# Design review: a minibinder against the thioesterase THEM4

The starting design is a 63-residue minibinder that lays its third strand alongside a strand of the target, acyl-coenzyme A thioesterase THEM4 from Vibrionales, and rests two helices on the neighbouring surface. All structures and binding effects here, however plausible, are computed rather than measured.

Target sequence: MLIQRPENHLSCVICGEKKSDNELGLTFNVEKEGVVSTTFTPTNVVQGYQGVMHGGMICSLLDSAMTNCLFSLGVHAMTADLNVRFIHPVPLDQPITILGEFIQQRRGIYQLSSSLTHLGVKLATATAKFVVPKS

Starting design: SEIERVVLDRKETKGGATVTIRGYDKDGDLILTVTITADKDSPNYDFVKNFDPPLAFFLFFFS

Structure prediction before any mutation:
Amino acid sequence: MLIQRPENHLSCVICGEKKSDNELGLTFNVEKEGVVSTTFTPTNVVQGYQGVMHGGMICSLLDSAMTNCLFSLGVHAMTADLNVRFIHPVPLDQPITILGEFIQQRRGIYQLSSSLTHLGVKLATATAKFVVPKS
Amino acid sequence: SEIERVVLDRKETKGGATVTIRGYDKDGDLILTVTITADKDSPNYDFVKNFDPPLAFFLFFFS
Repeated sequence: MLIQRPENHLSCVICGEKKSDNELGLTFNVEKEGVVSTTFTPTNVVQGYQGVMHGGMICSLLDSAMTNCLFSLGVHAMTADLNVRFIHPVPLDQPITILGEFIQQRRGIYQLSSSLTHLGVKLATATAKFVVPKS
Repeated sequence: SEIERVVLDRKETKGGATVTIRGYDKDGDLILTVTITADKDSPNYDFVKNFDPPLAFFLFFFS
């Protein structure tokens, strides 16, 4: 199922249209209601320390998976709280999977989780709270 | 709402390191909190312990 993104999100570095080598152009697929994922092979474009993905890019990928999960549910909300755990280094030139999952919604606060895995092993994880922008 | 000021708080725990990044708007209201943790034996431990994110990193969460 194709996720419909809001017009103000079409230029996202992670999931927006790829116009150069500076954008990833990732498409998240709906695995089931409230669960989305994408798989790609990172290159040195996203390198931080030698041979590994930049920590900021890891955070952005994890957040993007949760944001796209909300899009798949028709929810347009912004990150207000993000908790990231780096477990193992994220290698370059190996396929990785980014998964986002809806957990719950209470009083306009949406709670989600995401993970970055390689061969079934979690390399980084996140949880987040999203809120709908007021104006 | 755009982030105008960023405050970092670094802590070491028994098993790792944590950095908390708080973004405030022009009125002084907290509008974004990012907490990043790495285990002590993780190659990202030094990244988290010494985290100094460029301003552009935070714009991903508000654009």

Binder T33, T35 and T37 form backbone hydrogen bonds with target A80, L82, V84 and F86. Binder L32, V34 and I36 pack along the same stretch, and D39 forms a salt bridge with target R85. The binder's first helix gathers around target F86, while its second reaches target V13, G56, C59, D63 and L82. Each step is compared with the baseline, the best design up to that point.

## Step 1: S63→H

The binder's last residue, S63, only grazes target H9. Scored against the target, S63→H gives no predicted change in affinity and is not kept. Histidine brushes target H9, M78 and T79, probably too lightly to matter.

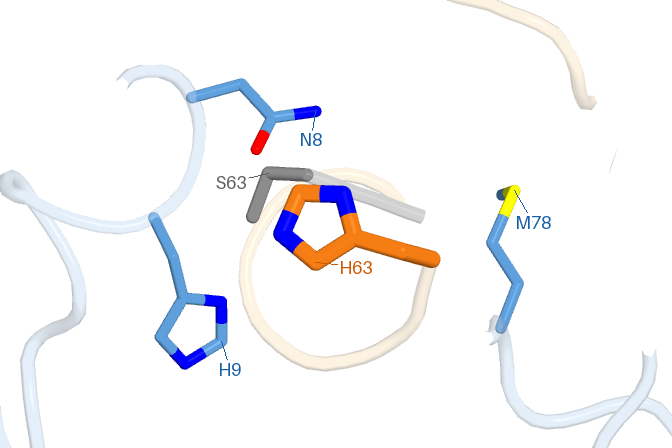
S63→H near target N8, H9 and M78, with the old binder laid onto the new pose (old side chain gray, new orange, target blue). In every panel, a dashed line is a polar contact in that particular model; the text follows the consensus of the predictions, so the two can differ.

## Step 2: F47→W

Binder F47, in the first helix, lies against target G55 and F86. The substitution is classed as affinity-neutral in the prediction and is set aside. The larger ring also covers target H54 and G56, but the added coverage brings no evident benefit here.

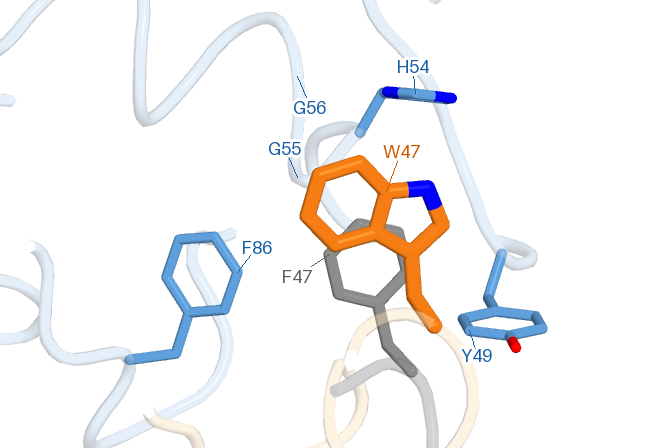
F47→W among target Y49, H54, G55, G56 and F86.

## Step 3: F57→L

Binder F57, in the second helix, rests on target G56 and C59. With leucine there, the binder is expected to bind about equally well, so the baseline stands. Leucine finds no lasting contact, but binder F62 picks up target C59 and L82, which may compensate.

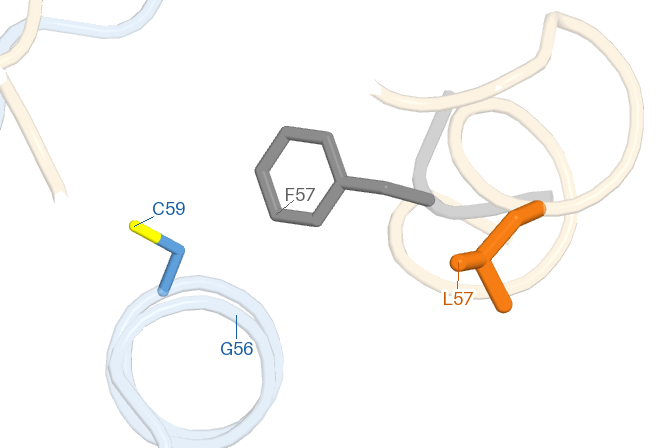
F57→L beside target G56 and C59.

## Step 4: L32→A + I36→M + S42→R + F62→M

On the pairing strand, binder L32 touches target T79 and A80, and I36 touches target C59, V84 and F86. In the binder's loops, S42 skims target F86 and I87, and F62 has no stable partner. The set is predicted to be detrimental to binding and is dropped.

The pose shifts. Binder R42 hydrogen-bonds to the target I87 backbone and M62 reaches target V13 and S60, but A32 retains little contact, M36 loses target V84, and F57 disengages. Thinner packing along the strand may outweigh the additions.

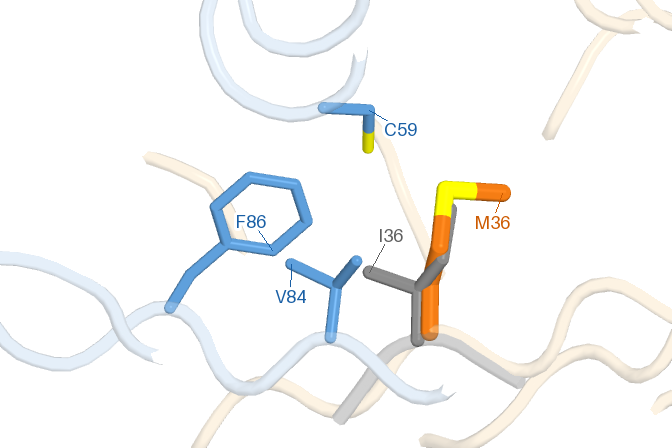
I36→M with target C59, V84 and F86.

## Step 5: L32→M + I36→P + F57→V + F62→I

Binder L32 and I36 pack along the target strand, F57 meets target G56 and C59, and F62 has no settled contact. Predicted affinity falls far below the baseline, and the set is discarded. No reliable pose emerges, so there are no contacts to read. Proline is a reasonable suspect because it distorts strands and lacks a backbone NH, but it is not tested alone.

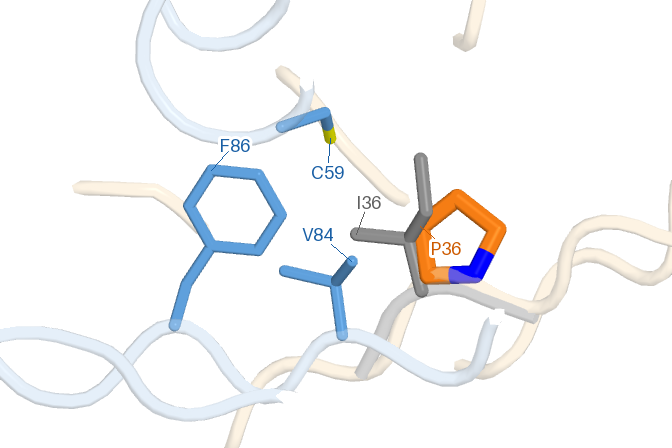
I36→P with target C59, V84 and F86.

## Step 6: T37→V

Binder T37 pairs through its backbone with target V84 and F86. Computed binding is essentially unaltered, and threonine stays. Valine, also branched and well suited to strands, preserves those hydrogen bonds, suggesting that the hydroxyl is dispensable.

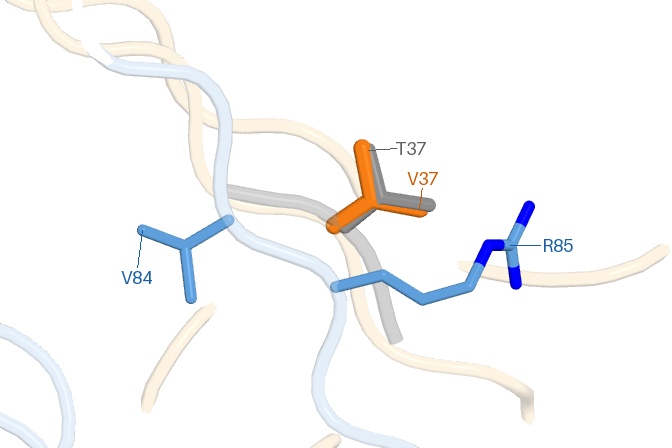
T37→V beside target V84 and R85.

## Step 7: T37→Q

The same threonine, paired with target V84 and F86, becomes a longer polar residue. This variant shows no predicted change in affinity and is not adopted. Glutamine keeps the pairing and leans on target R85. As with valine, the backbone seems to matter more than the side chain.

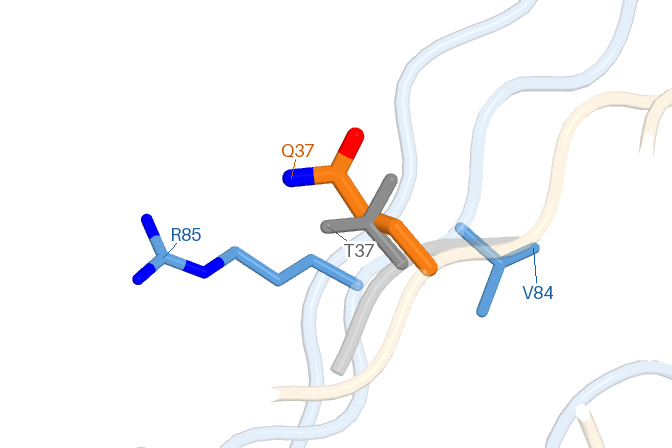
T37→Q beside target V84 and R85.

## Step 8: T33→M + I36→L + D39→W + F47→Y

Binder T33 pairs with target A80 and L82, I36 contacts target C59, V84 and F86, D39 bridges to target R85, and F47 covers target G55 and F86. The predicted classification is affinity-neutral, leaving the baseline in place.

Binder M33 keeps the pairing, L36 holds only target V84, W39 gives up the salt bridge, and Y47 adds target H54. Either these changes are all minor or they offset one another.

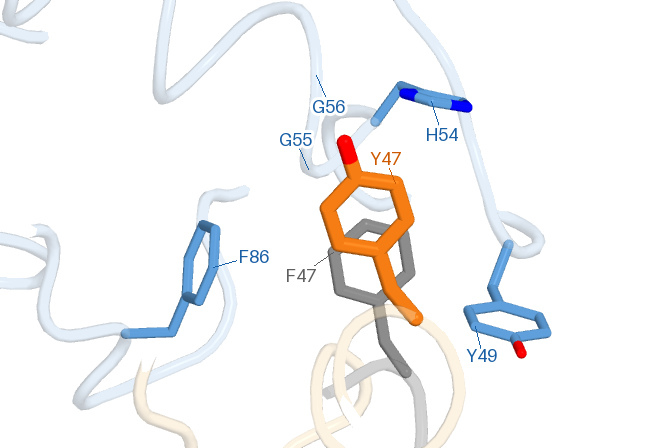
F47→Y among target Y49, H54, G55, G56 and F86.

## Step 9: F61→D

Binder F61, in the second helix, sits against target D63 and L82. If it becomes aspartate, the binder is predicted to bind about as well, and the change is not kept. Aspartate makes no sustained contact, the pose moves, and binder F57 lets go while F62 finds target S60. This end of the binder appears able to rearrange at little cost.

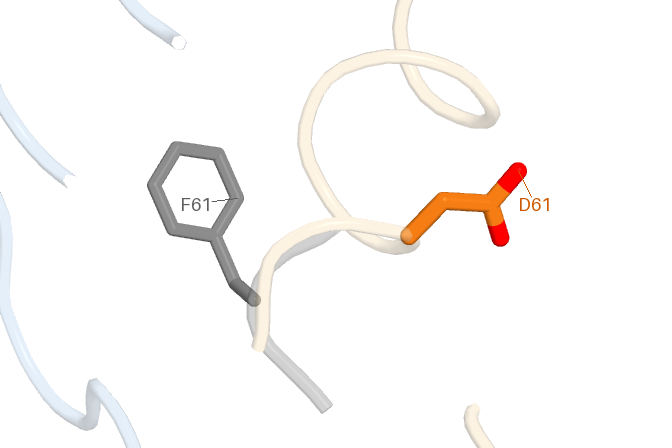
F61→D, with the old binder laid onto the new pose and no target residue close enough to draw.

## Step 10: T35→F

Binder T35 makes backbone hydrogen bonds with target L82 and V84 in the middle of the pairing. Phenylalanine here is predicted to harm binding and is rejected. The bonds persist and the ring meets target N83, but neighbouring binder I36 loses target V84. The bulk may disturb the close fit between the strands.

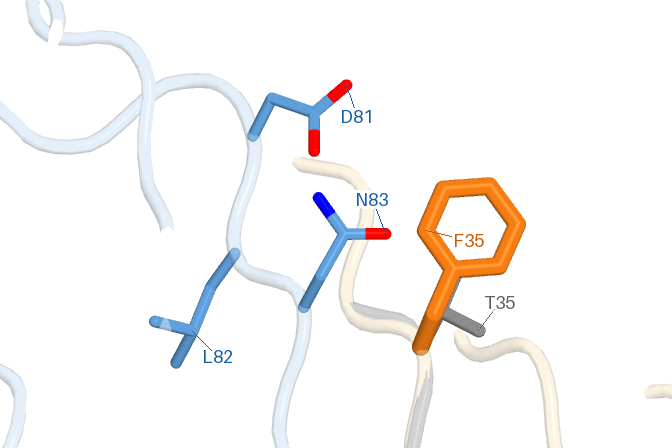
T35→F beside target D81, L82 and N83.

## Step 11: L32→Q

Binder L32 covers target T79 and A80 at one end of the pairing. Modelled affinity stays level with the baseline, which keeps leucine. In a shifted pose, glutamine still touches target A80 and hydrogen-bonds to the T79 backbone, perhaps making up for binder F57 leaving target G56 and C59.

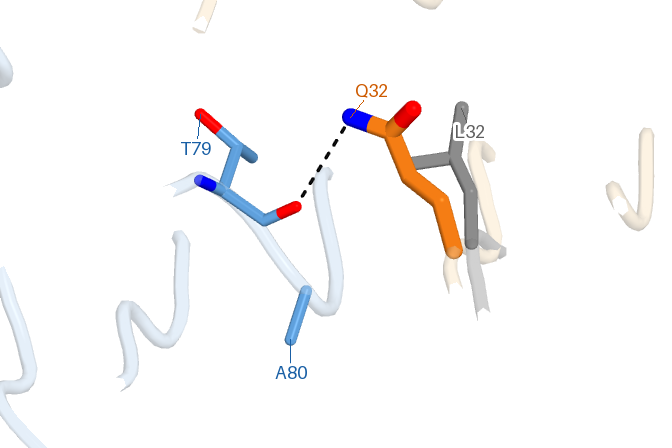
L32→Q beside target T79 and A80.

## Step 12: F61→M

Methionine replaces the binder ring that contacts target D63 and L82. Binding is computed to be about the same, so F61 remains. The pose adjusts and methionine settles on target S60. Together with step 9, this suggests that the position does not require an aromatic ring.

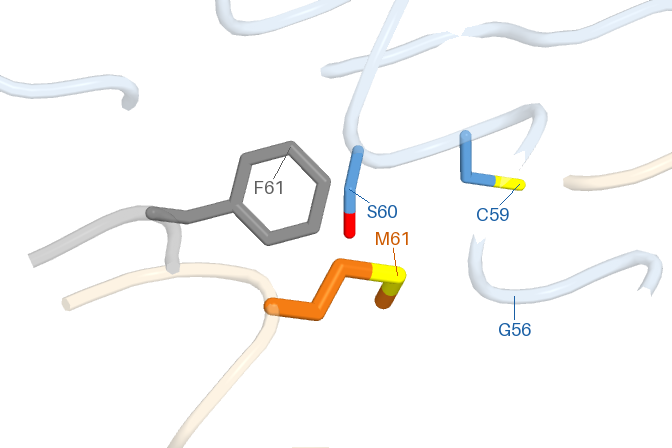
F61→M near target G56, C59 and S60, with the old binder laid onto the new pose.

## Step 13: V34→I

Binder V34, on the pairing strand, presses against target L82. Scored against the target, V34→I gives a predicted gain in affinity and becomes the baseline. Isoleucine meets the same leucine, while binder P54 gains target H54 and binder F61 gains target C59. The extra carbon probably fills the hydrophobic contact better while preserving the branching that strands favor.

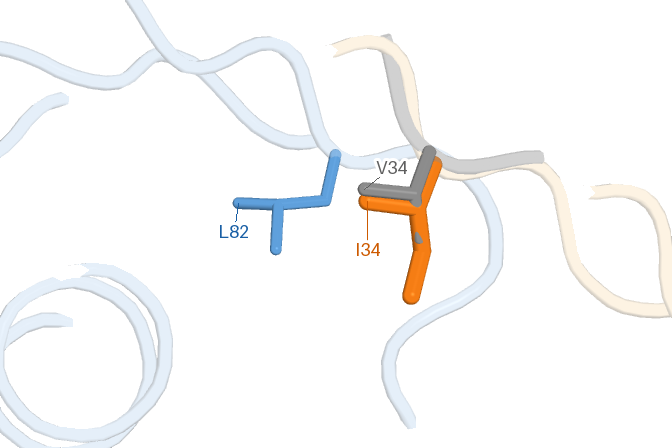
V34→I against target L82.

## Step 14: D39→E + F47→L + F57→N + F60→Y

In the new baseline, binder D39 bridges to target R85 and F47 covers target H54, G55 and F86. Binder F57 touches target G56 and C59, and F60 touches target I14, S60 and D63. The combination is predicted to be affinity-reducing and is dropped.

Binder E39 keeps the bridge, but L47 trades target H54 and G55 for Y49, N57 disengages, and Y60 moves to target V13. Binder I36 also loses target V84. Reduced packing is a plausible cause, though no single substitution can be blamed.

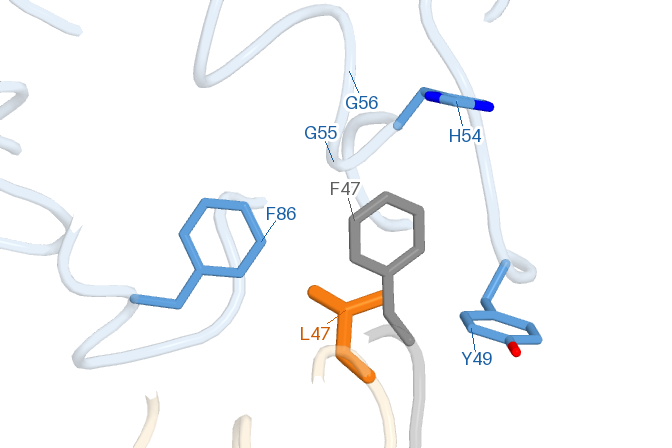
F47→L among target Y49, H54, G55, G56 and F86.

## Step 15: G16→E + S42→N + F47→W + S63→H

Binder G16, in the second strand, and S63 have no regular target partner in this baseline. Binder S42 skims target F86 and I87, and F47 covers target H54, G55 and F86. With these substitutions, the binder is expected to bind better, and all are carried forward.

Binder E16 forms a salt bridge with target R85, N42 packs against target F86, W47 adds target G56, and H63 reaches target T67. Binder N44 also gains a hydrogen bond to the target G55 backbone. F47→W and S63→H are each neutral on the starting design, so the gain may come from the other substitutions or depend on the combination.

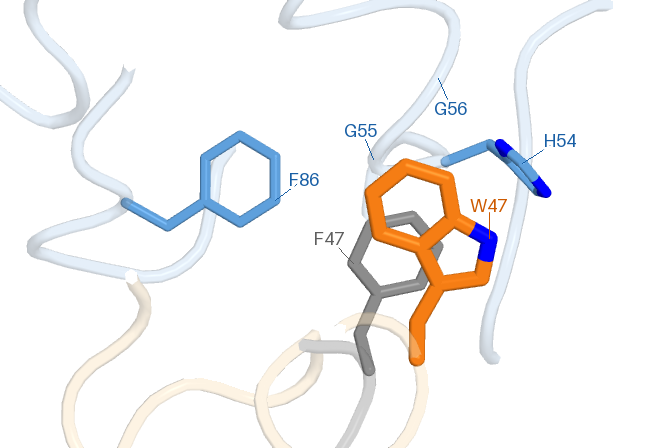
F47→W over target H54, G55, G56 and F86.

## Step 16: P53→E

Binder P53 lies in the loop between the helices, with no persistent target contact. Glutamate is predicted to benefit binding and joins the baseline. It only brushes target H54, but binder F61 gains target V13, and F62 gains target C59 and D63. Removing the rigid proline may let the second helix seat better.

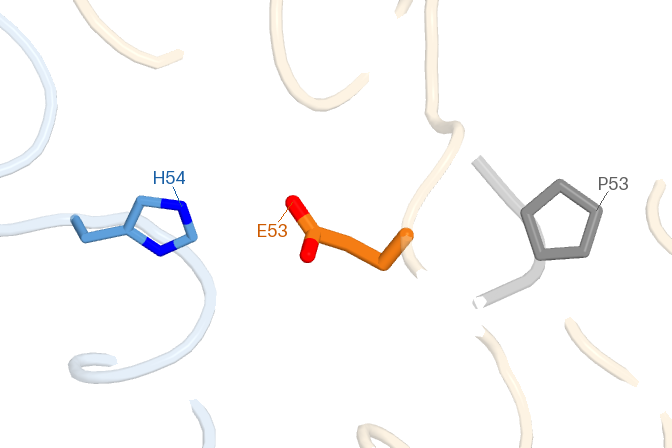
P53→E near target H54, with the old binder laid onto the new pose.

## Step 17: A38→Y

Binder A38, late in the pairing strand, tucks against target F86. Predicted affinity drops steeply from the baseline, and alanine stays. Tyrosine still touches target F86, but the pose shifts. Binder I36 loses target V84, D39 its bridge to target R85, and N44 its bond to target G55. The site apparently lacks room for a ring.

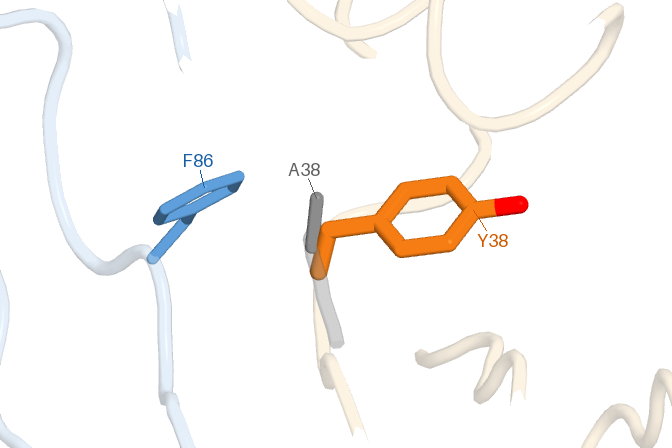
A38→Y against target F86.

## Step 18: V6→A + L8→V + I36→L + F62→L

Binder V6 and L8, in the first strand, have no steady hold on the target. Binder I36 contacts target C59, V84 and F86, and F62 contacts target C59, D63 and L82. The computation gives tighter binding, and the set becomes the baseline.

Binder L36 keeps only target V84, L62 just grazes target M78, and H63 loses target M78 and T79. Meanwhile binder F57 and F61 take up target C59, and F61 exchanges target V13 for D63. The contacts do not clearly explain the gain, which may reflect repacking within the binder.

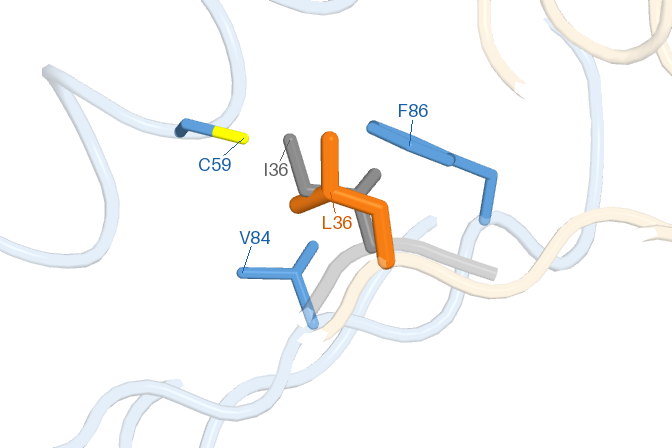
I36→L with target C59, V84 and F86.

## Step 19: I31→L

Binder I31, early in the pairing strand, lightly touches target T79 and A80. The variant shows no predicted change in affinity and is not kept. Leucine makes the same faint contacts, as might be expected of a conservative swap at the interface's edge.

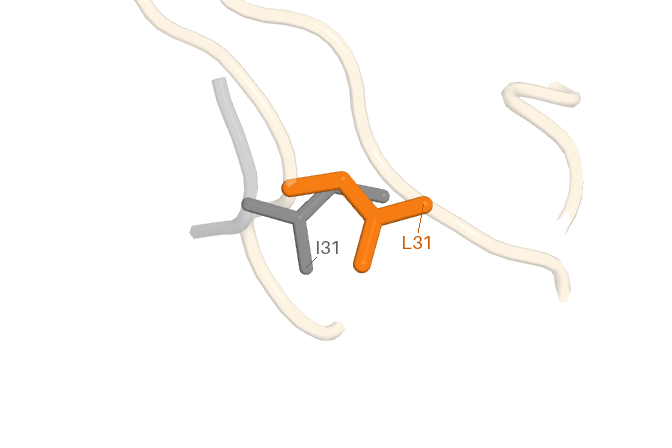
I31→L, with no target residue close enough to draw.

## The resulting design

The best design is that of step 18, carrying V6→A + L8→V + G16→E + V34→I + I36→L + S42→N + F47→W + P53→E + F62→L + S63→H. It is predicted to bind far better than the start, and its interface is modelled with confidence.

Final design: SEIERAVVDRKETKGEATVTIRGYDKDGDLILTITLTADKDNPNYDWVKNFDEPLAFFLFFLH

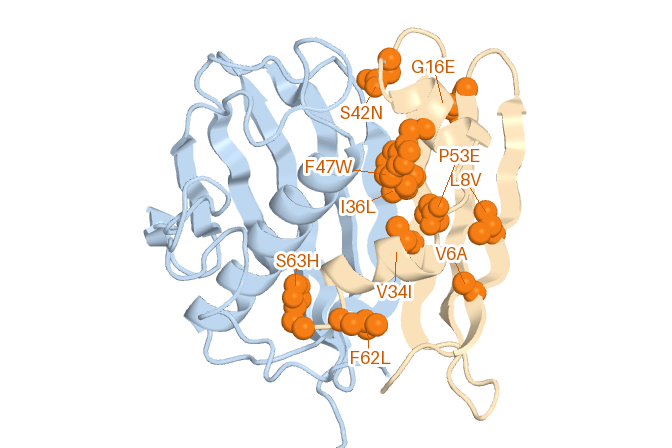
The final complex, with the target pale blue, the binder pale orange and side chains that differ from the start as orange spheres.

## What this target wants from a binder

The predictions favor a strand paired with target A80 to F86 through the backbone of binder positions 33, 35 and 37. Its side chains need to fit closely: isoleucine at 34 against target L82, leucine or isoleucine at 36 against target V84, and small residues at 35 and 38. Every variant with weaker predicted binding and a readable pose loses the contact between binder 36 and target V84. Aromatic rings at 35 or 38 are best avoided, as, probably, is proline within the strand.

Around the strand, the favored design encloses target F86 with binder A38, N42, N44, W47 and V48, lays the ring at 47 over target H54 to G56, and offers target R85 an acidic partner at 16. Support for E16, N42 and W47 comes only as a group. Glutamate is favored over proline at binder 53, apparently for indirect reasons. The single substitutions tried at binder 31, 32, 37, 57, 61 and 63 leave predicted binding about the same, so these side chains offer some freedom while the strand's fit is preserved.